Substitutions in a minibinder against a Pseudomonas DUF1652 protein

The target is a DUF1652 domain-containing protein from Pseudomonas, possibly represented here by a single domain. Its site consists of two helical stretches and their neighbouring loops. All structures and outcomes below are model predictions, and none comes from an experiment.

Target sequence: MAISPLELRHIVECGFLPMQCRCSIDERGFLSIDLVDPASGRNLVAGGISVAELSTSRAIANFIAELKTKVASSSDANIRNTA

Starting binder, 94 residues: SVNALNFAALLSKEEKKIIRELAKEEEEGKSESEIFEKMSKNKKLMKKIEKILKKQAEKYGSPSLKKLLKSFSKGSKEGVMAVIFLLMTILELN

Structure prediction before any mutation:
């Protein structure tokens, strides 16, 4: 089943709430994402994700969970740096 | 990781079961048109999803959620399927 690139972008951005997410999909079908945690102001930038790999709701959910883990790891490092 | 769109708390057990069964059918290769037709016939659930989307879009001020709501309210196959995918994704995240 095919979701349009525009609608996939909206789904991904909604799946990260309350984190601020801006994503774009290029003409070759690769997704880039910019995440900002509003509480800390920290960000994560990821690119080169093939939208062909995000064709099911499970794949999209796994992708979101993986990136949330990466952001949380970055937040842990910042907590140590600020202490 | 908790998603702010709390559909799990706002949908009944039976309503969530319907959405999870559609996700299973999608993974088993059921056509987009068949999934759309099943969902479109459940007018009660469609109306409840729209109500939840309106409240969530207002609460978070999300441009993406407002765009999904607009497409869903038109009843187009693309708009309805996009929201169904969002719901499946959120329920998978728990």
């Amino acid at each position: 089943m095919a979701i349009s690139p525009l609608e996939l972008r909206h789904i991904v951005e909604c799946g990260f709430l309350p984190m601020q997410c801006r994503c774009s999909i290029d003409e070759r079908g690769f997704l880039s994402i910019d995440l900002v945690d509003p509480a800390s102001g920290r960000n994560l930038v990821a690119g080169g994700i093939s939208v062909a790999e995000l064709s099911t709701s499970r794949a999209i959910a796994n992708f979101i969970a993986e990136l949330k883990t990466k952001v949380a790891s970055s937040s842990d490092a910042n907590i140590r740096n600020t202490a | 990781s908790v998603n702010a769109l709390n559909f799990a708390a706002l949908l009944s057990k039976e309503e969530k079961k319907i959405i999870r069964e559609l996700a299973k059918e999608e993974e088993e290769g059921k056509s987009e048109s068949e999934i759309f037709e099943k969902m479109s016939k459940n007018k009660k659930l469609m109306k409840k999803i729209e109500k939840i989307l309106k409240k969530q879009a207002e609460k978070y001020g999300s441009p993406s959620l407002k765009k999904l709501l607009k497409s869903f309210s038109k009843g187009s196959k693309e708009g309805v399927m996009a929201v169904i995918f969002l719901l499946m994704t959120i329920l998978e995240l728990n």

The site runs from Met1 to Pro18 and from Ser55 to Lys68. Substitutions are always in the binder, and three-letter names denote target residues unless marked otherwise. Each step is compared with the parent sequence, the best design up to that point.

Step 1 changes valine 2 to alanine, glutamate 26 to methionine, serine 64 to proline and leucine 86 to phenylalanine. Valine grazes Leu17 and Lys68, glutamate lies against Met1, serine hydrogen-bonds to His10 and Glu13, and leucine touches Ile11 and Cys14. Against the parent sequence, predicted binding is worse. Phenylalanine keeps leucine's partners, but methionine makes no stable contact, and proline meets Glu13 and Cys14 without hydrogen bonds, a plausible cost.

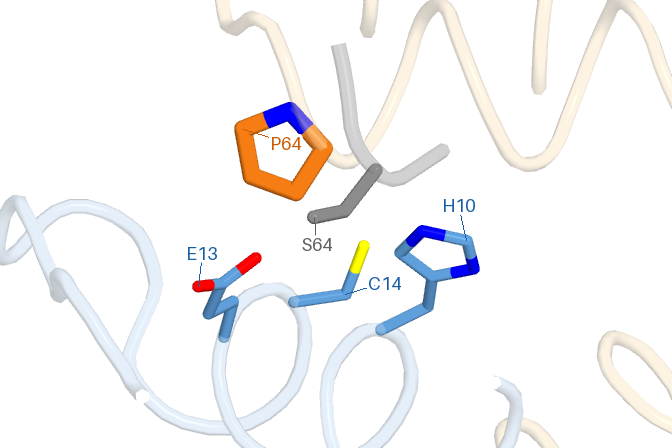
Serine 64 to proline beside His10, Glu13 and Cys14, with the old side chain gray, the new one orange and target residues blue. Throughout, dashed lines are the polar contacts of just the one model drawn; a bond that most other predictions lack is treated as absent in the text.

Step 2 changes serine 1 to alanine, valine 2 to isoleucine, serine 64 to alanine and leucine 86 to isoleucine. The first two brush Lys68, while the others contact the His10 to Cys14 stretch. The computed consequence is that binding worsens sharply. Alanine 64 lacks a hydroxyl for hydrogen bonding and isoleucine 86 misses Cys14, so the hold on this helix may loosen.

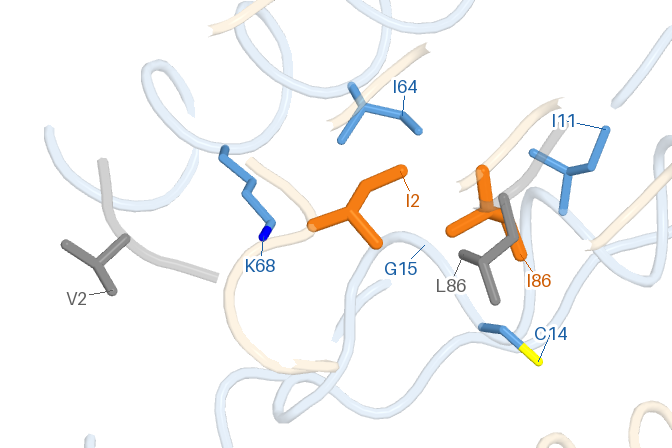
Valine 2 to isoleucine and leucine 86 to isoleucine near Ile11, Cys14 and Lys68, with the old binder overlaid on the new pose.

Step 3 changes alanine 4 to phenylalanine, glutamate 32 to glutamine and leucine 68 to glutamine. Alanine pairs its backbone with Leu17 and touches Pro18, glutamate meets Met1, and leucine meets His10. Introducing these is expected to lower binding. Both glutamines keep the old partners, while phenylalanine reaches Phe16 and Lys68 instead. Its bulk may displace the binder's opening loop.

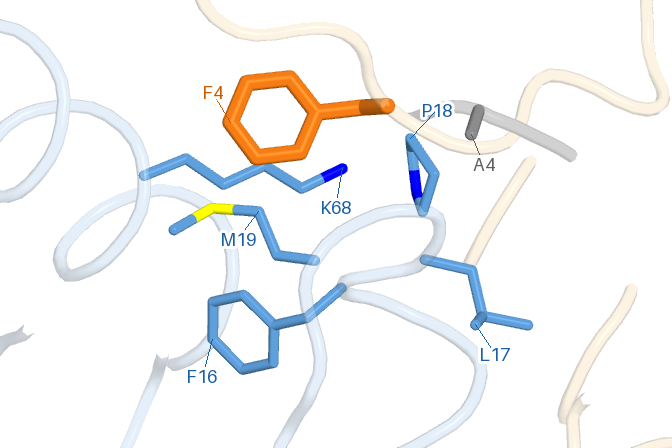
Alanine 4 to phenylalanine near Phe16, Leu17, Pro18 and Lys68, with the old binder overlaid.

Step 4 changes only alanine 4 to serine, at the same Leu17 backbone pairing. For predicted binding, this is inconsequential, and the parent sequence stays. Serine merely skims Leu17 and Pro18, suggesting that the backbone hydrogen bond is dispensable.

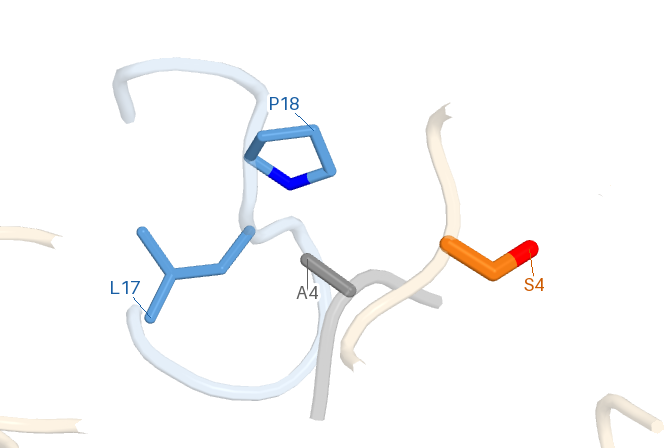
Alanine 4 to serine beside Leu17 and Pro18.

Step 5 changes asparagine 3 to leucine, leucine 68 to methionine and leucine 86 to phenylalanine. Asparagine hydrogen-bonds to the backbone of Cys14 and Gly15, and the leucines cover His10, Ile11 and Cys14. Relative to the parent sequence, modelled binding is worse. Methionine adds packing, but leucine 3 takes over Cys14 and Leu17 from binder Leu5. Greasy contact probably cannot replace an amide that satisfies backbone groups at a helix end.

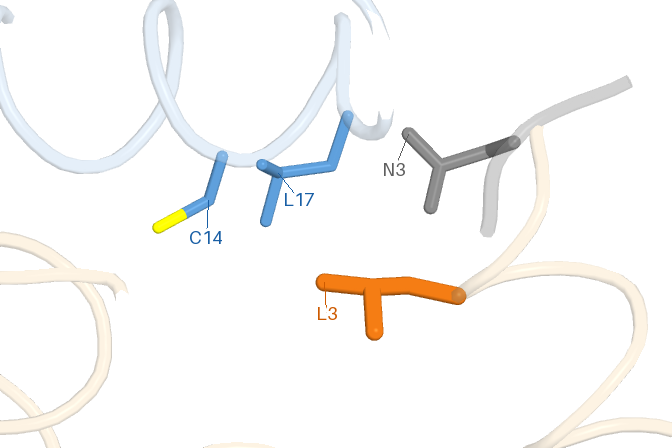
Asparagine 3 to leucine beside Cys14 and Leu17, with the old binder overlaid.

Step 6 changes valine 2 to isoleucine, tyrosine 60 to isoleucine and serine 64 to arginine. Valine and tyrosine graze Leu17, and serine bonds to His10 and Glu13. In the prediction, binding worsens greatly. Arginine forms a salt bridge with Glu13 but also approaches Arg9, where repulsion and crowding may outweigh it.

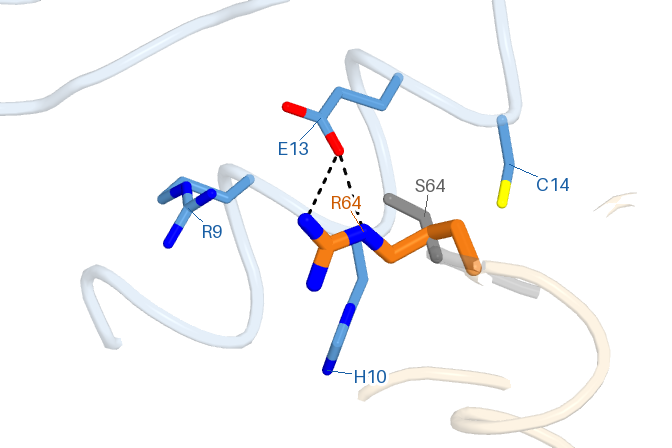
Serine 64 to arginine among Arg9, His10, Glu13 and Cys14.

Step 7 changes valine 2 to leucine, leucine 5 to valine, glutamate 27 to aspartate and phenylalanine 85 to asparagine. Valine is peripheral, leucine touches Cys14 and Leu17, glutamate pairs with Arg58, and phenylalanine covers Met1, Ile3 and Thr56. Introducing these should lower binding, by the model's estimate. Position 85 gains a backbone hydrogen bond to Ser57, but valine 5 loses contact and aspartate scarcely reaches Arg58, perhaps because both are shorter.

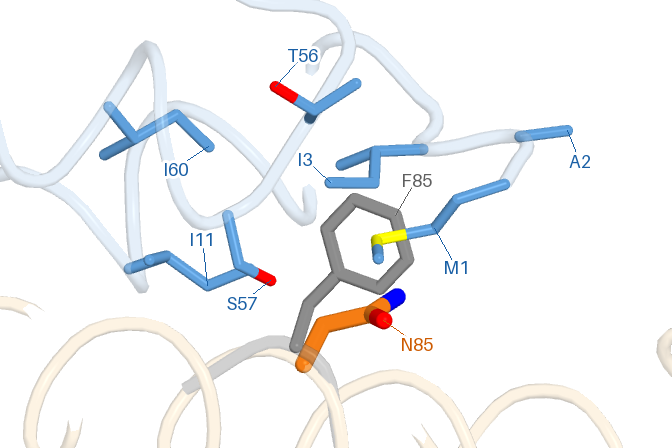
Phenylalanine 85 to asparagine near Met1, Ile3, Thr56 and Ser57.

Step 8 changes alanine 4 to serine, glutamate 32 to aspartate and glutamate 92 to isoleucine. Alanine adjoins Leu17, glutamate 32 touches Met1, and glutamate 92 lies on Ala61 and salt-bridges Arg58. For predicted binding the set is beneficial, and it becomes the parent sequence. Aspartate hydrogen-bonds to the Ala2 backbone, and isoleucine trades the salt bridge for nonpolar packing across Ser57, Arg58 and Ala61. Serine alone made no difference, so either or both of these probably contribute.

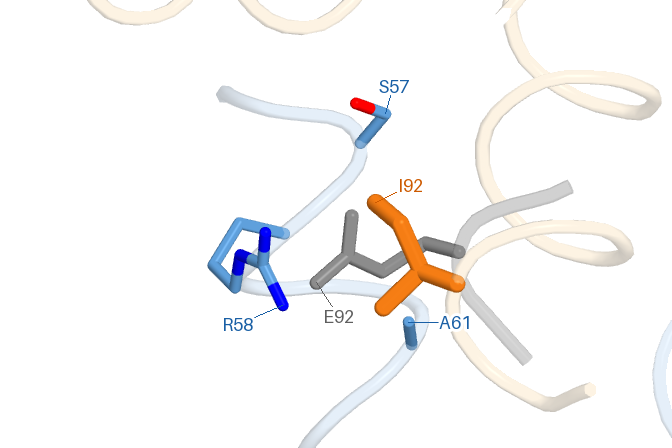
Glutamate 92 to isoleucine beside Ser57, Arg58 and Ala61.

Step 9 changes serine 1 to tryptophan, where serine has no lasting contact. Against the new parent sequence, computed binding is worse. Tryptophan reaches Met19, Lys68 and Val71, but binder Ser64 loses its His10 bond and binder Asp32 leaves Met1. Gaining this outlying patch may disturb the main interface.

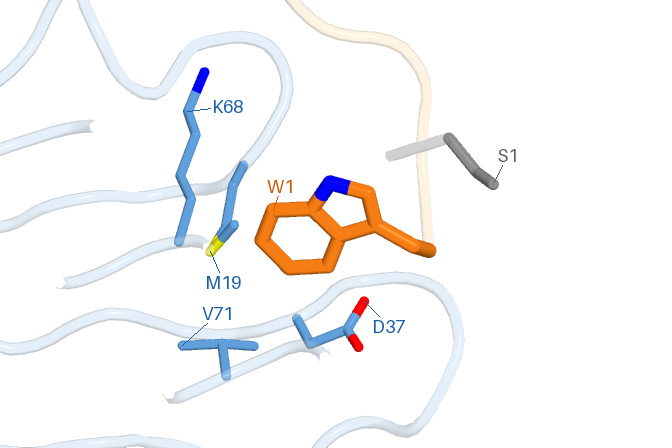
Serine 1 to tryptophan near Met19, Lys68 and Val71, with the old binder overlaid.

Step 10 changes serine 4 to arginine, where serine brushes Gly15, Leu17, Pro18 and Lys68. Predicted binding holds, and the substitution is not kept. Arginine only grazes Pro18, so it probably extends into solvent.

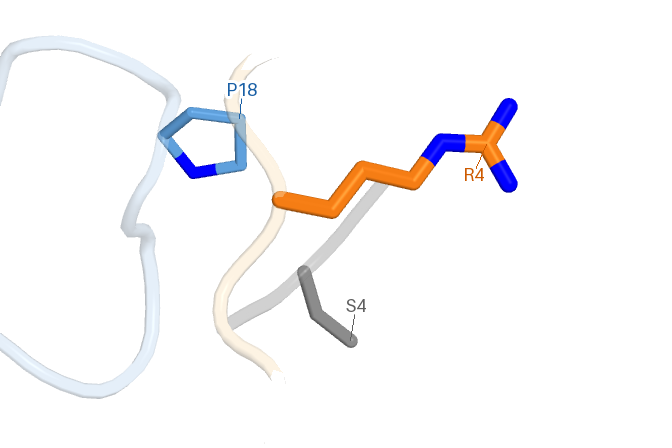
Serine 4 to arginine near Pro18, with the old binder overlaid.

Step 11 changes glutamate 27 to leucine, serine 64 to alanine, glutamate 78 to aspartate and isoleucine 92 to alanine. Glutamate 27 pairs with Arg58, serine bonds to His10 and Glu13, glutamate 78 skims Ile3 and Glu7, and isoleucine spans Ser57 to Ala61. Introducing these is predicted to lower binding. The salt bridge, the hydrogen bonds and most packing at 92 disappear, and aspartate sits near the like charge of Glu7. Any could be responsible.

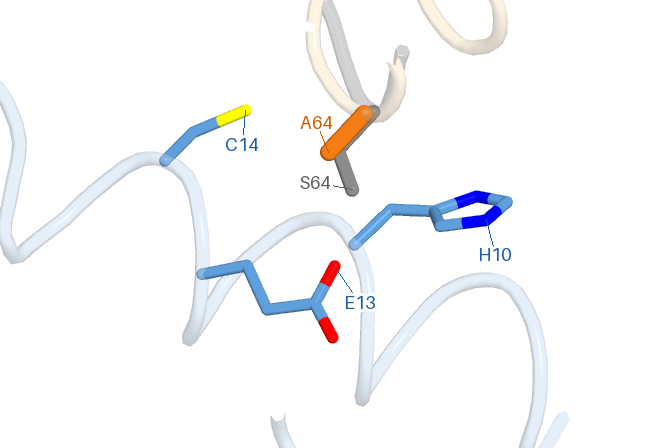
Serine 64 to alanine beside His10, Glu13 and Cys14.

Step 12 changes serine 64 to lysine, leucine 65 to phenylalanine and leucine 93 to alanine. Serine bonds to His10 and Glu13, leucine 65 touches Cys14 and Leu17, and leucine 93 rests on Ala61, Ile64 and Ala65. For predicted binding, this is severely harmful. The complex cannot be placed reliably, so contacts offer no explanation. Crowding one target helix while uncovering the other is a possibility.

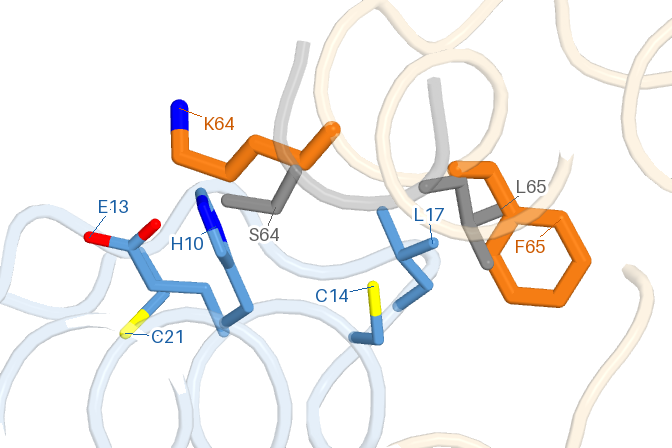
Serine 64 to lysine and leucine 65 to phenylalanine, drawn with His10, Glu13, Cys14 and Leu17.

Step 13 changes serine 4 to aspartate, glutamate 26 to asparagine and methionine 81 to isoleucine. Serine skims the Pro18 loop, glutamate now touches Thr56 and hydrogen-bonds to Ser57, and methionine grazes Ile3. Modelled binding is equivalent to that of the parent sequence, which stays. Asparagine loses contact, while aspartate meets Pro18, isoleucine meets Ala2 and the binder Phe85 backbone bonds to Ser57. Gains and losses may cancel.

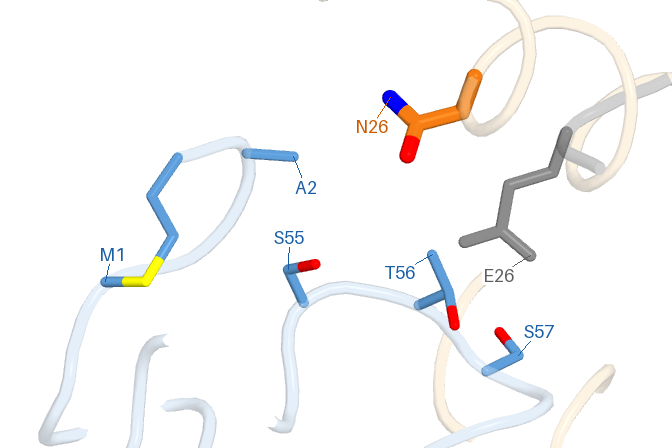
Glutamate 26 to asparagine near Thr56 and Ser57.

Step 14 changes threonine 89 to isoleucine, where threonine lies against Ile60 and Ala61. Predicted binding improves, giving a new parent sequence. Isoleucine keeps those partners and adds Ser57, although binder Leu86 leaves Ile11. It retains threonine's branching but replaces the hydroxyl with hydrocarbon, which likely suits this nonpolar surface.

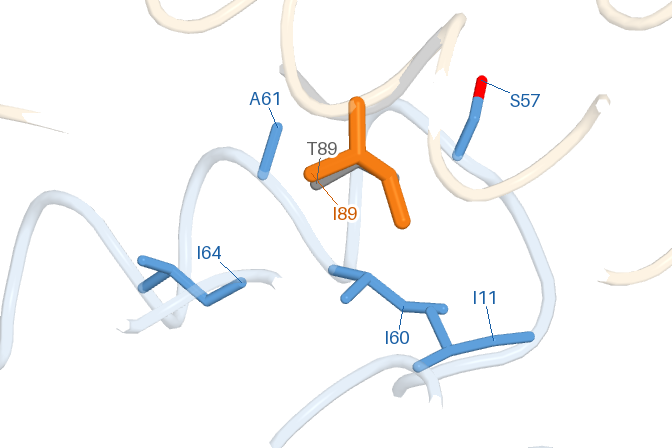
Threonine 89 to isoleucine beside Ser57, Ile60 and Ala61.

Step 15 changes leucine 69 to tyrosine, at a position without persistent target contact. Introducing it is expected to leave binding intact, and it is not retained. Tyrosine also stays clear of the target, and binder Tyr60 and Leu65 leave Leu17 at no apparent cost.

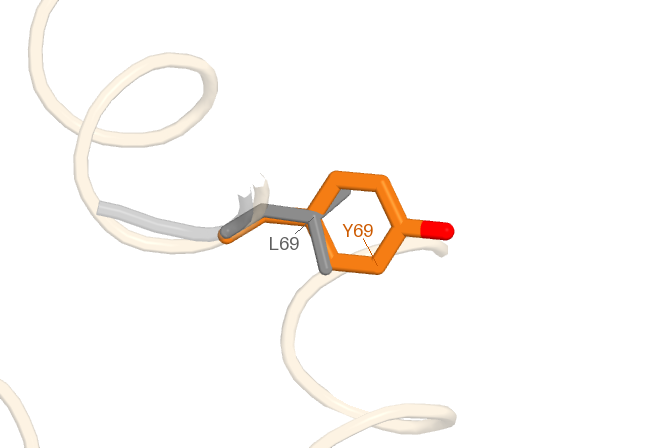
Leucine 69 to tyrosine, with no target residue close enough to draw.

Step 16 changes leucine 65 to valine, lysine 66 to arginine, glutamate 78 to serine and phenylalanine 85 to lysine. Leucine touches Cys14 and Leu17, lysine has no stable partner, glutamate bonds to Ser4 but lies against Glu7, and phenylalanine covers Met1 and Ile3. For computed binding the set is beneficial, and it becomes the parent sequence. Valine keeps Cys14, lysine 85 keeps Ile3, and serine hydrogen-bonds to Glu7, plausibly relieving repulsion. Binder Asn3 and Ser4 regain bonds to the target backbone, while binder Ser64 loses its His10 bond. No substitution can be credited individually.

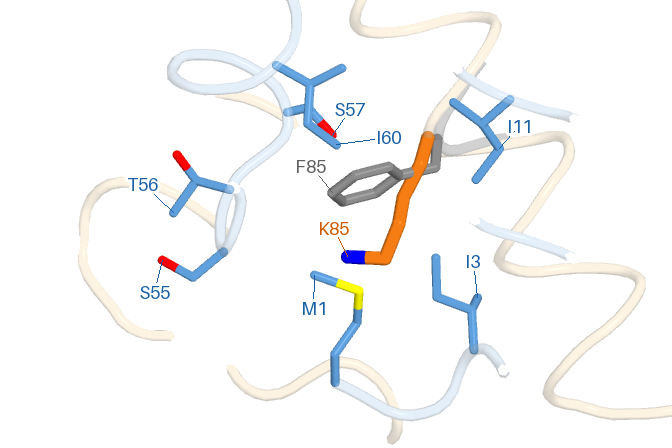
Phenylalanine 85 to lysine near Met1, Ile3 and Thr56.

Step 17 changes glutamate 27 to aspartate, serine 62 to arginine, serine 64 to alanine and lysine 85 to arginine. In order, the old residues pair with Arg58, graze Leu17, bond to Glu13 and touch Ile3. Against the parent sequence, predicted binding is far worse. Positions 27 and 85 keep their partners, but the Glu13 bond disappears, as do the opening loop's bonds to Cys14, Gly15 and Leu17. These losses together may explain the drop.

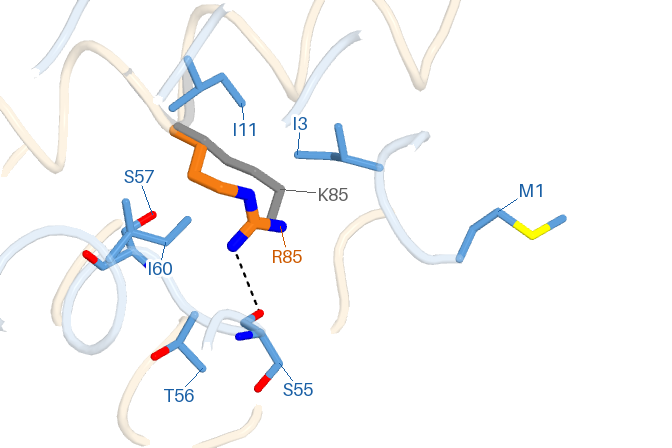
Lysine 85 to arginine near Met1, Ile3 and Thr56.

The best design is that of step 16, which also carries the substitutions of steps 8 and 14. Its predicted binding is far better than the starting binder's, and its interface is modelled with confidence.

Final sequence: SVNSLNFAALLSKEEKKIIRELAKEEEEGKSDSEIFEKMSKNKKLMKKIEKILKKQAEKYGSPSVRKLLKSFSKGSKSGVMAVIKLLMIILILN

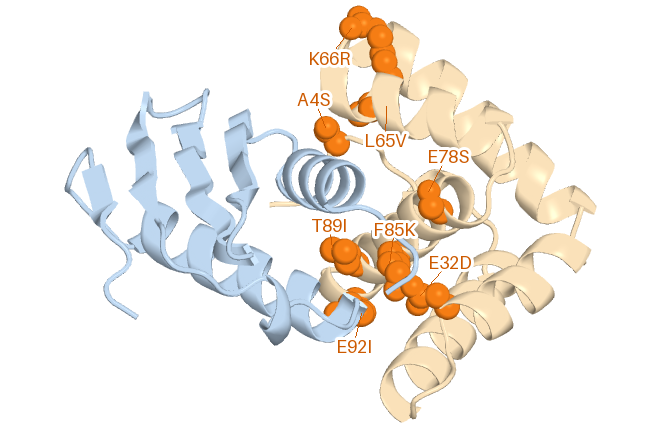
The final complex, with the target pale blue, the binder pale orange and side chains that differ from the start as orange spheres.

The predictions favor nonpolar binder side chains over Ile60, Ala61 and Ile64: isoleucine at 89, the only gain shown in isolation, with isoleucine at 92 and leucine at 93. On the other target helix, they favor aliphatic residues at 65, 68 and 86 around Cys14, and small hydroxyl groups at 64 and 78 facing Glu13 and Glu7. Every design replacing serine 64 fares worse, though always with other substitutions present. At the edges, the best design uses asparagine 3 and aspartate 32 to bond to target backbone, and glutamate 27 to pair with Arg58. Positions 4 and 69 appear fairly tolerant. The predictions argue against tryptophan at 1 and, less directly, against an aromatic ring at 4, an acid beside Glu7, a long cation near Arg9 and shrinking 92 or 93 to alanine.